# Fitting a nanobody to a hydrophobic, acidic surface

The site on this DUF5655 domain-containing protein, from unclassified Acidobacteriota, posed a mixed chemical problem. Its helices displayed leucines and isoleucines, which favor burial, beside glutamates and an aspartate, which need water or polar partners. A binder had to accommodate both.

All structures and binding outcomes here were computed by a structure prediction model, and none was measured experimentally.

Target sequence: MEIGIVRNRLTRAIAGARERTQQRRERTVTAGRAYEQFLEVVATPLARQIASSLKAEGYSFTVFTPGGGLRLANDRGRDDFIEFALDAASEPAQVVCRVSHTHGSRTLSDERPVKPHTPPDALTEEDVLAFLLDALEPWIER

Starting nanobody: QVQLQESGGGLVQAGGSLRLSCAASGNPKSLRTMGWYRQAPGKEREFVAAILLAGVGFYADSVKGRFTISRDNAKNTVYLQMNSLKPEDTAVYYCASLRSGYWGQGTQVTVSS

Predicted complex (target, then binder):
């Protein structure tokens, strides 16, 4: 067994691993930038419009943008909110929402994608509207 | 499997009114938020209005004050009352289940000058 053959195979394996790491880093940065743009241009303006429409119907919700994030919170609930986040670990990266509801002393929460397998730059206003209205519906009683 | 069928489209003069209906059949009790979308030739589909199971309506800015969405849960039917129609309202109107992904076949609305 020649040492040169072993060295060449190891060199190629290391180079391949480094390339894969760099590609993952680049994808994460790109997804983060697209997510920030998505929040600013699409999700936050829409959440504010929804909150305004709900207020006209007697339901008080507040839009928070802590640290450049986005949360739509029910003012009448203790821990009732929809909070946006980026799932950069999935392939492709996707936008998820943590939906939290407190009933009595119990807090129930889940995390759902706005649209499965859809990166931030592929989400439309329609996608976000559909998600938000569906997530809000259990909190809107008649 | 849910089927959505729109009706009530047609030709109307500007300033006129139309009422669209969307009847749900199959297993419609799983439906919650329903909505209306429209698509004019050469344009992307756009949101018009949506209604929660509880009857609270949401509207695109372009139709607010002129259109009213409503529903009759006993009949599994959603309505869109369109008043003060304008030529730019001309489009195929689609009924949809916003989260379930069911879509109707569409009904043409044409508003003449």
């Amino acid at each position: 067994m020649e040492i040169g053959i072993v060295r060449n195979r190891l060199t190629r394996a290391i180079a391949g691993a480094r390339e894969r790491t760099q590609q993952r880093r680049e994808r994460t940065v790109t997804a983060g930038r697209a997510y920030e743009q998505f929040l600013e241009v699409v999700a936050t303006p829409l959440a504010r419009q929804i909150a305004s429409s709900l207020k006209a119907e007697g339901y008080s919700f507040t839009v928070f943008t802590p640290g450049g994030g986005l949360r739509l919170a029910n003012d009448r609930g203790r821990d009732d909110f929809i909070e946006f986040a980026l799932d950069a670990a999935s392939e492709p990266a996707q936008v998820v929402c943590r939906v939290s509801h407190t009933h009595g002393s119990r807090t129930l929460s889940d995390e759902r994608p706005v649209k499965p397998h859809t990166p931030p730059d592929a989400l439309t206003e329609e996608d976000v509207l559909a998600f938000l209205l569906d997530a809000l519906e259990p909190w809107i009683e008649r | 499997q849910v089927q959505l069928q729109e009706s009530g489209g047609g030709l109307v003069q500007a300033g006129g009114s139309l009422r669209l209906s969307c009847a749900a059949s199959g297993n419609p009790k799983s439906l919650r938020t329903m909505g209306w979308y429209r698509q004019a030739p050469g344009k992307e589909r756009e949101f018009v209005a949506a209604i929660l199971l509880a009857g609270v309506g949401f509207y695109a800015d372009s139709v607010k004050g002129r259109f009213t969405i409503s529903r009759d849960n006993a009949k599994n039917t959603v309505y869109l009352q369109m008043n003060s129609l304008k030529p730019e309202d001309t489009a195929v109107y689609y009924c949809a289940s916003l989260r379930s992904g069911y879509w109707g076949q569409g009904t043409q609305v044409t508003v003449s000058s």

Residues were numbered sequentially along each chain, without an antibody numbering scheme. Each round was compared with the parent sequence, meaning the best design up to that point.

## CDR2 against the helices

Round 1 made the change F58I in CDR2, which was predicted to be neutral. The binder's Phe58 had rested against target Ser53, Leu54 and Leu133, and the smaller isoleucine kept Ser53 and Leu54 but no longer reached Leu133. Some contacts with target Glu137 and Ile140 also lapsed elsewhere. The aromatic ring appeared dispensable, but the change was not kept.

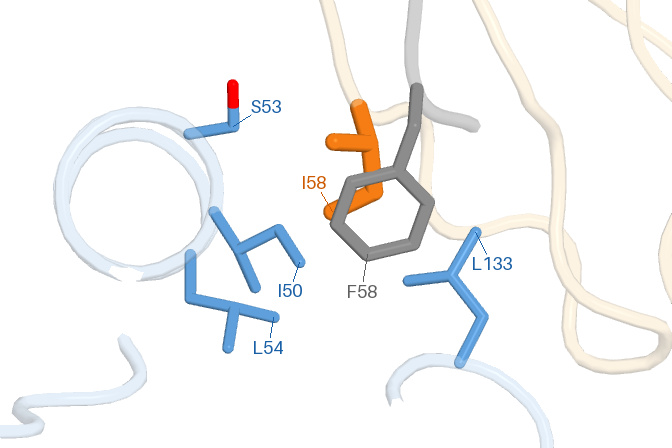
F58I, with the old side chain in gray, the new one in orange, and target Ile50, Ser53, Leu54 and Leu133 in blue. Each close-up shows one of several predicted models, with close polar atoms joined by dashes; the text goes by what most predictions agree on, which may be fewer bonds.

Round 2 tried A54W, and predicted affinity decreased sharply. The methyl group of binder Ala54 had lain against target Ile140, whereas with tryptophan the model could not place the nanobody reliably. The bulky indole may have been hard to accommodate in this part of CDR2, and alanine stayed.

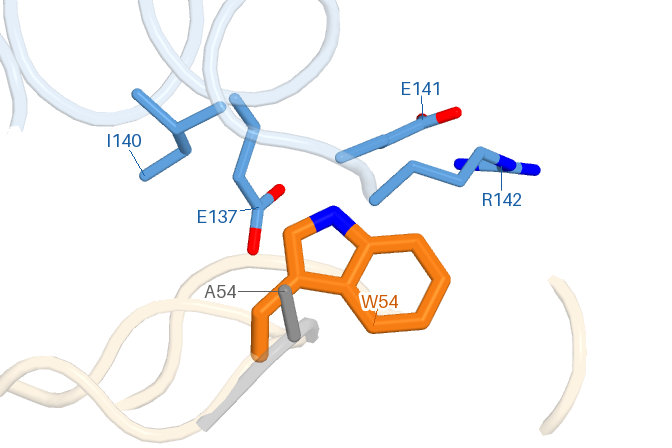
A54W beside target Glu137, Ile140, Glu141 and Arg142.

In round 3, F58W was predicted to be strongly deleterious. Where the binder's phenylalanine had covered target Ser53, Leu54 and Leu133, tryptophan gave no dependable arrangement of the complex. Its larger ring system probably did not fit this patch, and the starting design remained the parent sequence.

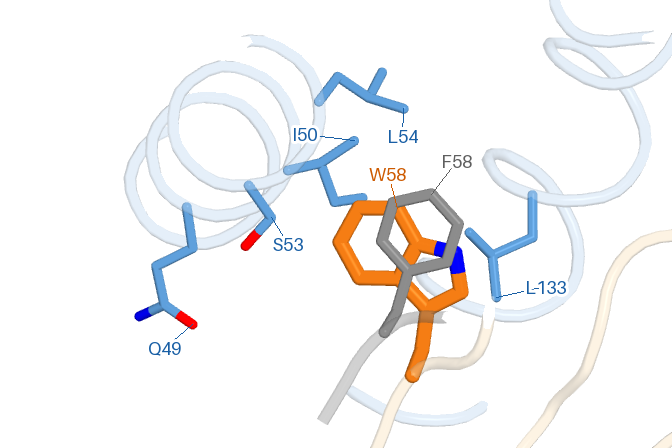
F58W with target Gln49, Ile50, Ser53, Leu54 and Leu133.

## The acidic edge and the patch around target Leu54

Round 4 introduced T33R in CDR1, which was predicted to destabilize the complex severely. Binder Thr33 had touched target Leu133 and hydrogen-bonded to Glu137, while the arginine variant could not be docked with confidence and was dropped. Although a positive charge might seem suited to an acidic neighbor, the long side chain may have lacked room.

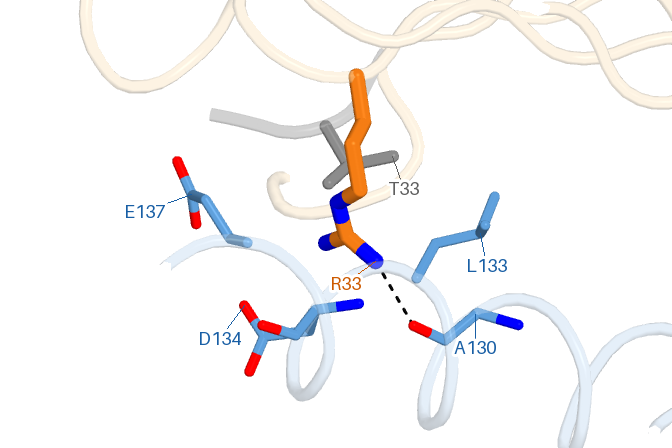
T33R near target Ala130, Leu133, Asp134 and Glu137.

Round 5 combined F58I with R99Q in CDR3, and predicted affinity increased. Binder Ile58 lay against target Ile50, Ser53 and Leu54, while binder Gln99 stayed against target Asp134 without arginine's salt bridge. Backbone hydrogen bonds appeared between binder Tyr59 and target Ser53, and between binder Asp61 and target Gln49, although binder Thr33 and Leu52 lost contacts with target Glu137.

Since F58I alone had been neutral, the gain seemed to require R99Q, either by itself or in concert with the isoleucine. The nanobody may have settled differently against the helices. Both changes entered the parent sequence.

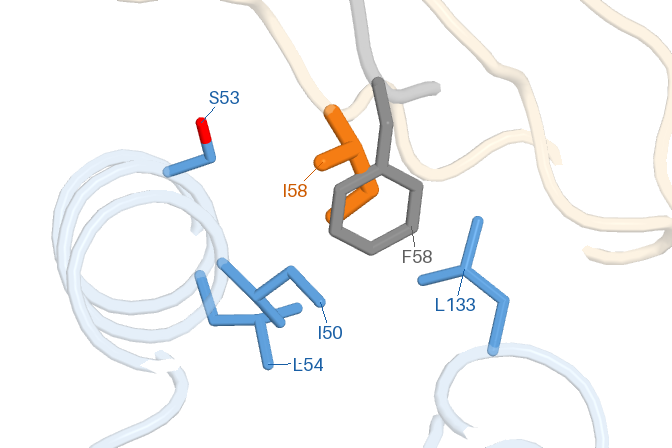
F58I among target Ile50, Ser53, Leu54 and Leu133.

Round 6 tested I58L, with a steep decrease in predicted affinity. The binder's isoleucine had contacted target Ile50, Ser53 and Leu54, but its isomer yielded no trustworthy placement. Branching may have mattered, yet phenylalanine had been tolerated here, so the contacts did not explain so large a loss. Isoleucine was retained.

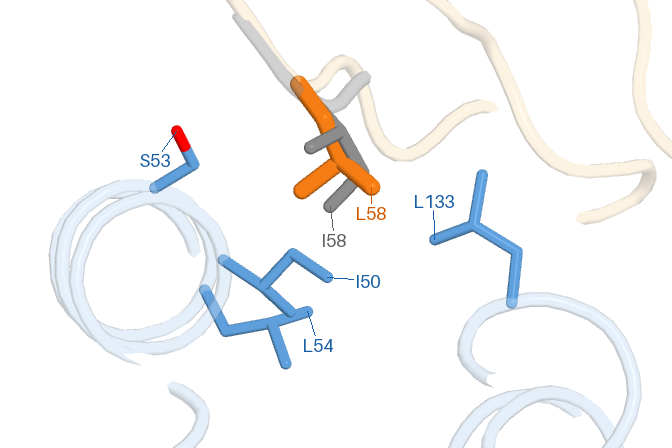
I58L facing target Ile50, Ser53, Leu54 and Leu133.

## The hydrophobic center and its surroundings

In round 7, the CDR2 change L52F was predicted to stabilize the complex. In the parent sequence, binder Leu52 had packed only against target Ile140, whereas phenylalanine reached Leu54, Leu133, Leu136, Glu137 and Ile140. Binder Ile58 also gained contact with target Leu133, while binder Asp61 lost its packing against target Gln49. The broad ring probably filled a largely nonpolar space that leucine had left open, and it was carried forward.

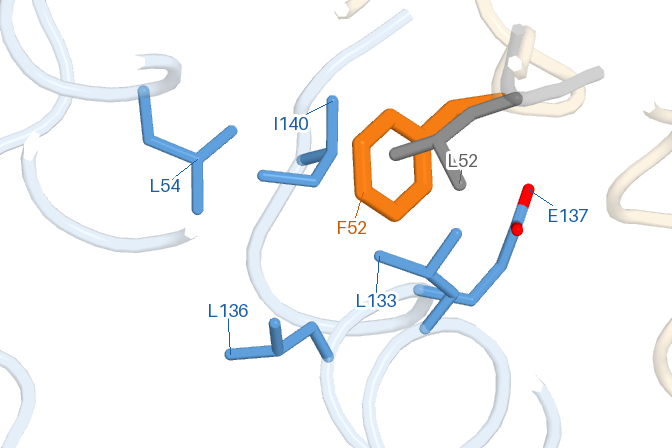
L52F among target Leu54, Leu133, Leu136, Glu137 and Ile140.

Round 8 made F52K, which was predicted to be highly deleterious. The ring's spread of contacts gave way to a complex that could not be modelled with confidence. Even with target Glu137 nearby, burying a charged amine among leucines would probably have been costly. Phenylalanine stayed.

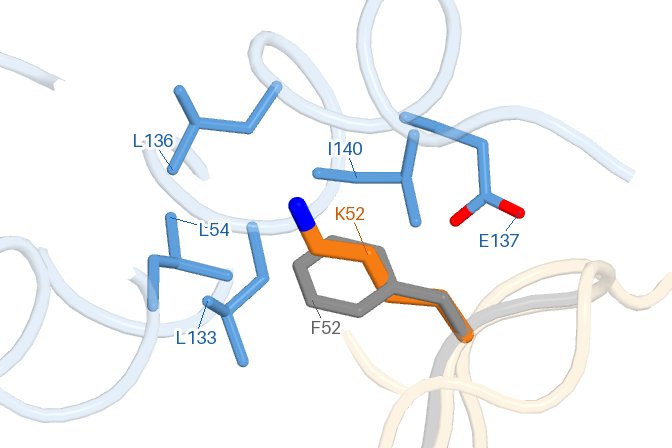
F52K laid onto the parent sequence's pose, with target Leu54, Leu133, Leu136, Glu137 and Ile140.

Round 9 paired G57F in CDR2 with L98I in CDR3, and together they were predicted to destabilize the complex greatly. Binder Gly57 had only grazed target Glu57, and binder Leu98 had sat against target Leu129 and Ala130. The variant had no reliable binding geometry and was discarded. Losing glycine's backbone freedom or reshaping the CDR3 side chain could have been responsible, but neither was tested alone.

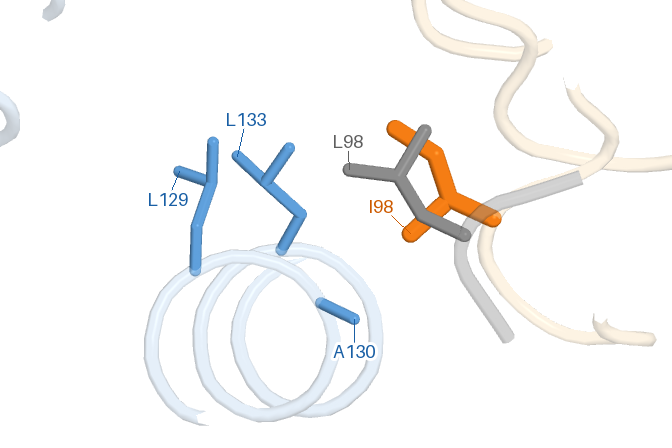
L98I beside target Leu129, Ala130 and Leu133.

With L53N in round 10, predicted affinity was essentially unchanged. Binder Leu53 in CDR2 had made a backbone hydrogen bond to target Glu137, which asparagine merely brushed, while binder Asp61 regained its packing against target Gln49. The leucine side chain apparently contributed little, or the small shifts offset each other. The change was not adopted.

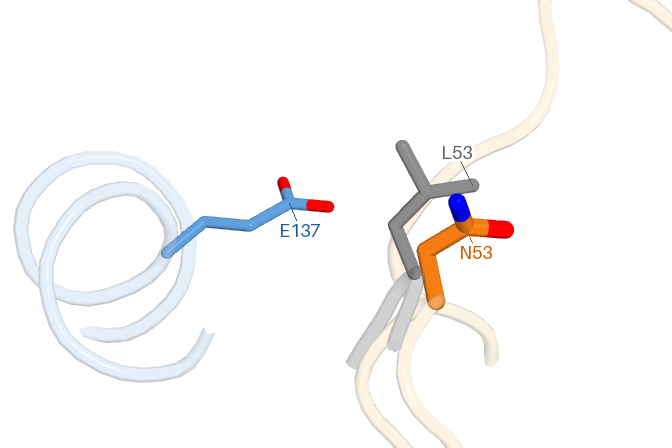
L53N next to target Glu137.

Round 11 tried F52V, and a large decrease in predicted affinity followed. Of the ring's target partners, valine kept only Ile140, and binder Gln99 also ceased to press against target Asp134. Hydrophobic character alone seemed insufficient without the reach to span the target's leucines, and phenylalanine again remained.

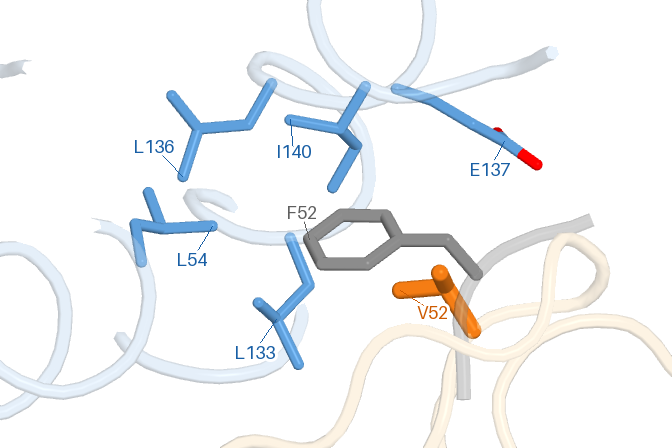
F52V with target Leu54, Leu133, Leu136, Glu137 and Ile140.

## The loops around target Asp134 and Glu137

Round 12 introduced T33G, which was predicted to be strongly beneficial. In the parent sequence, binder Thr33 had leaned on target Leu133 and once more hydrogen-bonded to Glu137, whereas glycine made only glancing contact with Leu133. The gains lay elsewhere: binder Ala54 formed a backbone hydrogen bond to target Glu137, binder Ala50 met target Leu129, and Tyr37 of the nanobody framework hydrogen-bonded to target Glu125. Binder Ile58 lost its contact with target Leu133.

Removing this CDR1 side chain plausibly let the surrounding surface seat more closely, which suggested that a residue could make reasonable contacts and still be in the way. Glycine joined the parent sequence.

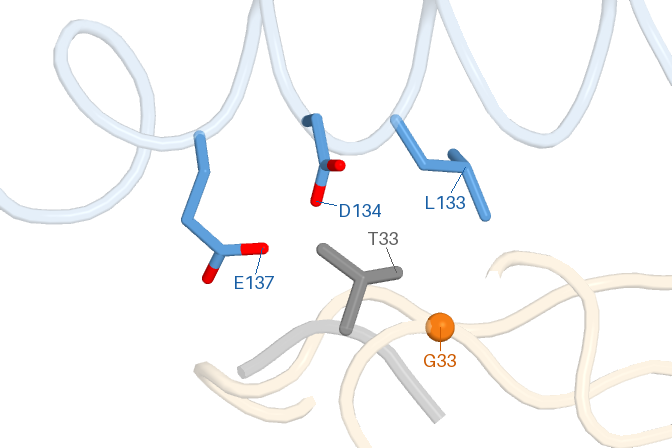
T33G near target Leu133, Asp134 and Glu137.

In round 13, G33R and Q99R were made together, and predicted affinity decreased. Binder Arg33 went well beyond glycine's light touch, packing against target Leu133 and Asp134 and forming salt bridges with Asp134 and Glu137. Binder Arg99, however, found no stable partner, where glutamine had packed against and hydrogen-bonded to target Ala130 and Asp134.

Binder Arg32 switched its salt bridge from target Asp134 to Glu137, CDR2 gained backbone hydrogen bonds to target Glu141, and the binder lost its Tyr37 hydrogen bond and Ala50 packing. The new ion pairs apparently did not repay this rearrangement, although the blame could not be assigned to either change alone. Neither was kept.

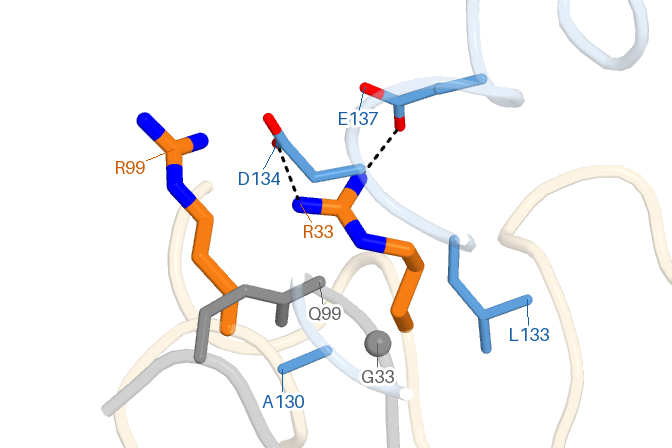
G33R and Q99R with target Ala130, Leu133, Asp134 and Glu137.

Round 14 tested A54P, which was predicted to destabilize the complex severely. Binder Ala54 had made a backbone hydrogen bond to target Glu137, and the proline variant could not be positioned reliably. Proline lacks an amide hydrogen and restricts the backbone, so it may have removed that bond or distorted CDR2. Alanine was retained.

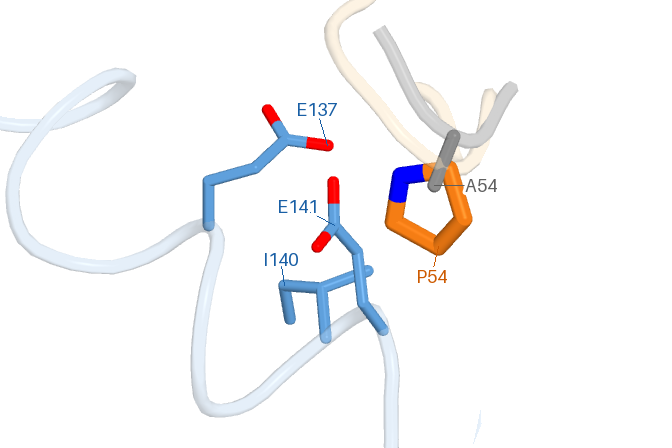
A54P laid onto the parent sequence's pose, with target Glu137, Ile140 and Glu141.

Round 15 combined R32S in CDR1 with F52L, a pair predicted to be strongly deleterious. Binder Ser32 had no lasting contact in place of arginine's salt bridge to target Asp134. Binder Leu52 kept target Leu133, Glu137 and Ile140 but missed Leu54 and Leu136, and binder Ala50, Ala54 and Gln99 lost contacts too. Round 7 suggested that removing the ring contributed, but the cost of R32S was never isolated. Both changes were rejected.

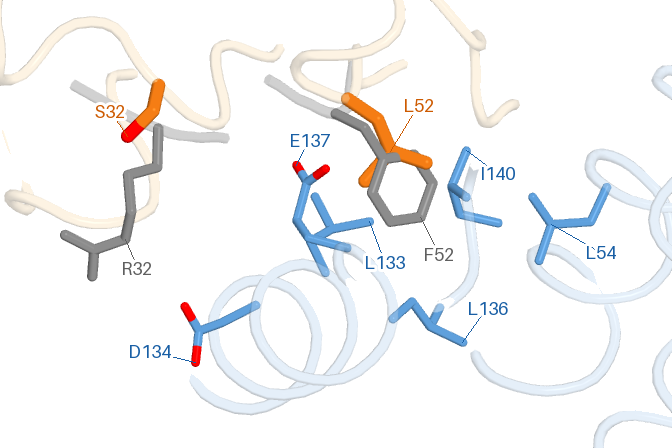
R32S and F52L with target Leu54, Leu133, Asp134, Leu136, Glu137 and Ile140.

## The whole interface

The best design came from round 12 and carried T33G, L52F, F58I and R99Q. Its interface was modelled with confidence, and its predicted affinity was far above that of the starting nanobody.

Final sequence: QVQLQESGGGLVQAGGSLRLSCAASGNPKSLRGMGWYRQAPGKEREFVAAIFLAGVGIYADSVKGRFTISRDNAKNTVYLQMNSLKPEDTAVYYCASLQSGYWGQGTQVTVSS

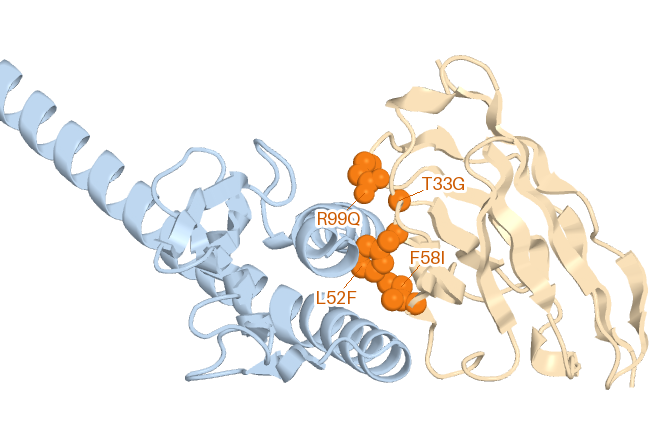
The final complex, with the target in pale blue, the binder in pale orange, and side chains that differ from the start as orange spheres.

At the hydrophobic center, the predictions favored phenylalanine at binder position 52, spanning target Leu54, Leu133, Leu136 and Ile140, over smaller or charged side chains. They favored glycine at binder position 33, and isoleucine at 58 in combination with neutral, hydrogen-bonding glutamine at 99.

Around that center, the favored design met the target's acids with salt bridges from binder Arg32 to target Asp134 and from binder Arg45 to target Glu126, along with CDR2 backbone hydrogen bonds to target Glu137. Binder Tyr37, Phe47, Ala50 and Leu98 covered target Leu129, although their individual contributions were not tested.

The predictions disfavored arginine at binder position 33, tryptophan or proline at 54, tryptophan or leucine at 58, and G57F paired with L98I. Overall, they favored a closely fitted nonpolar center with small residues beside it over extra positive charge, even on so acidic a surface.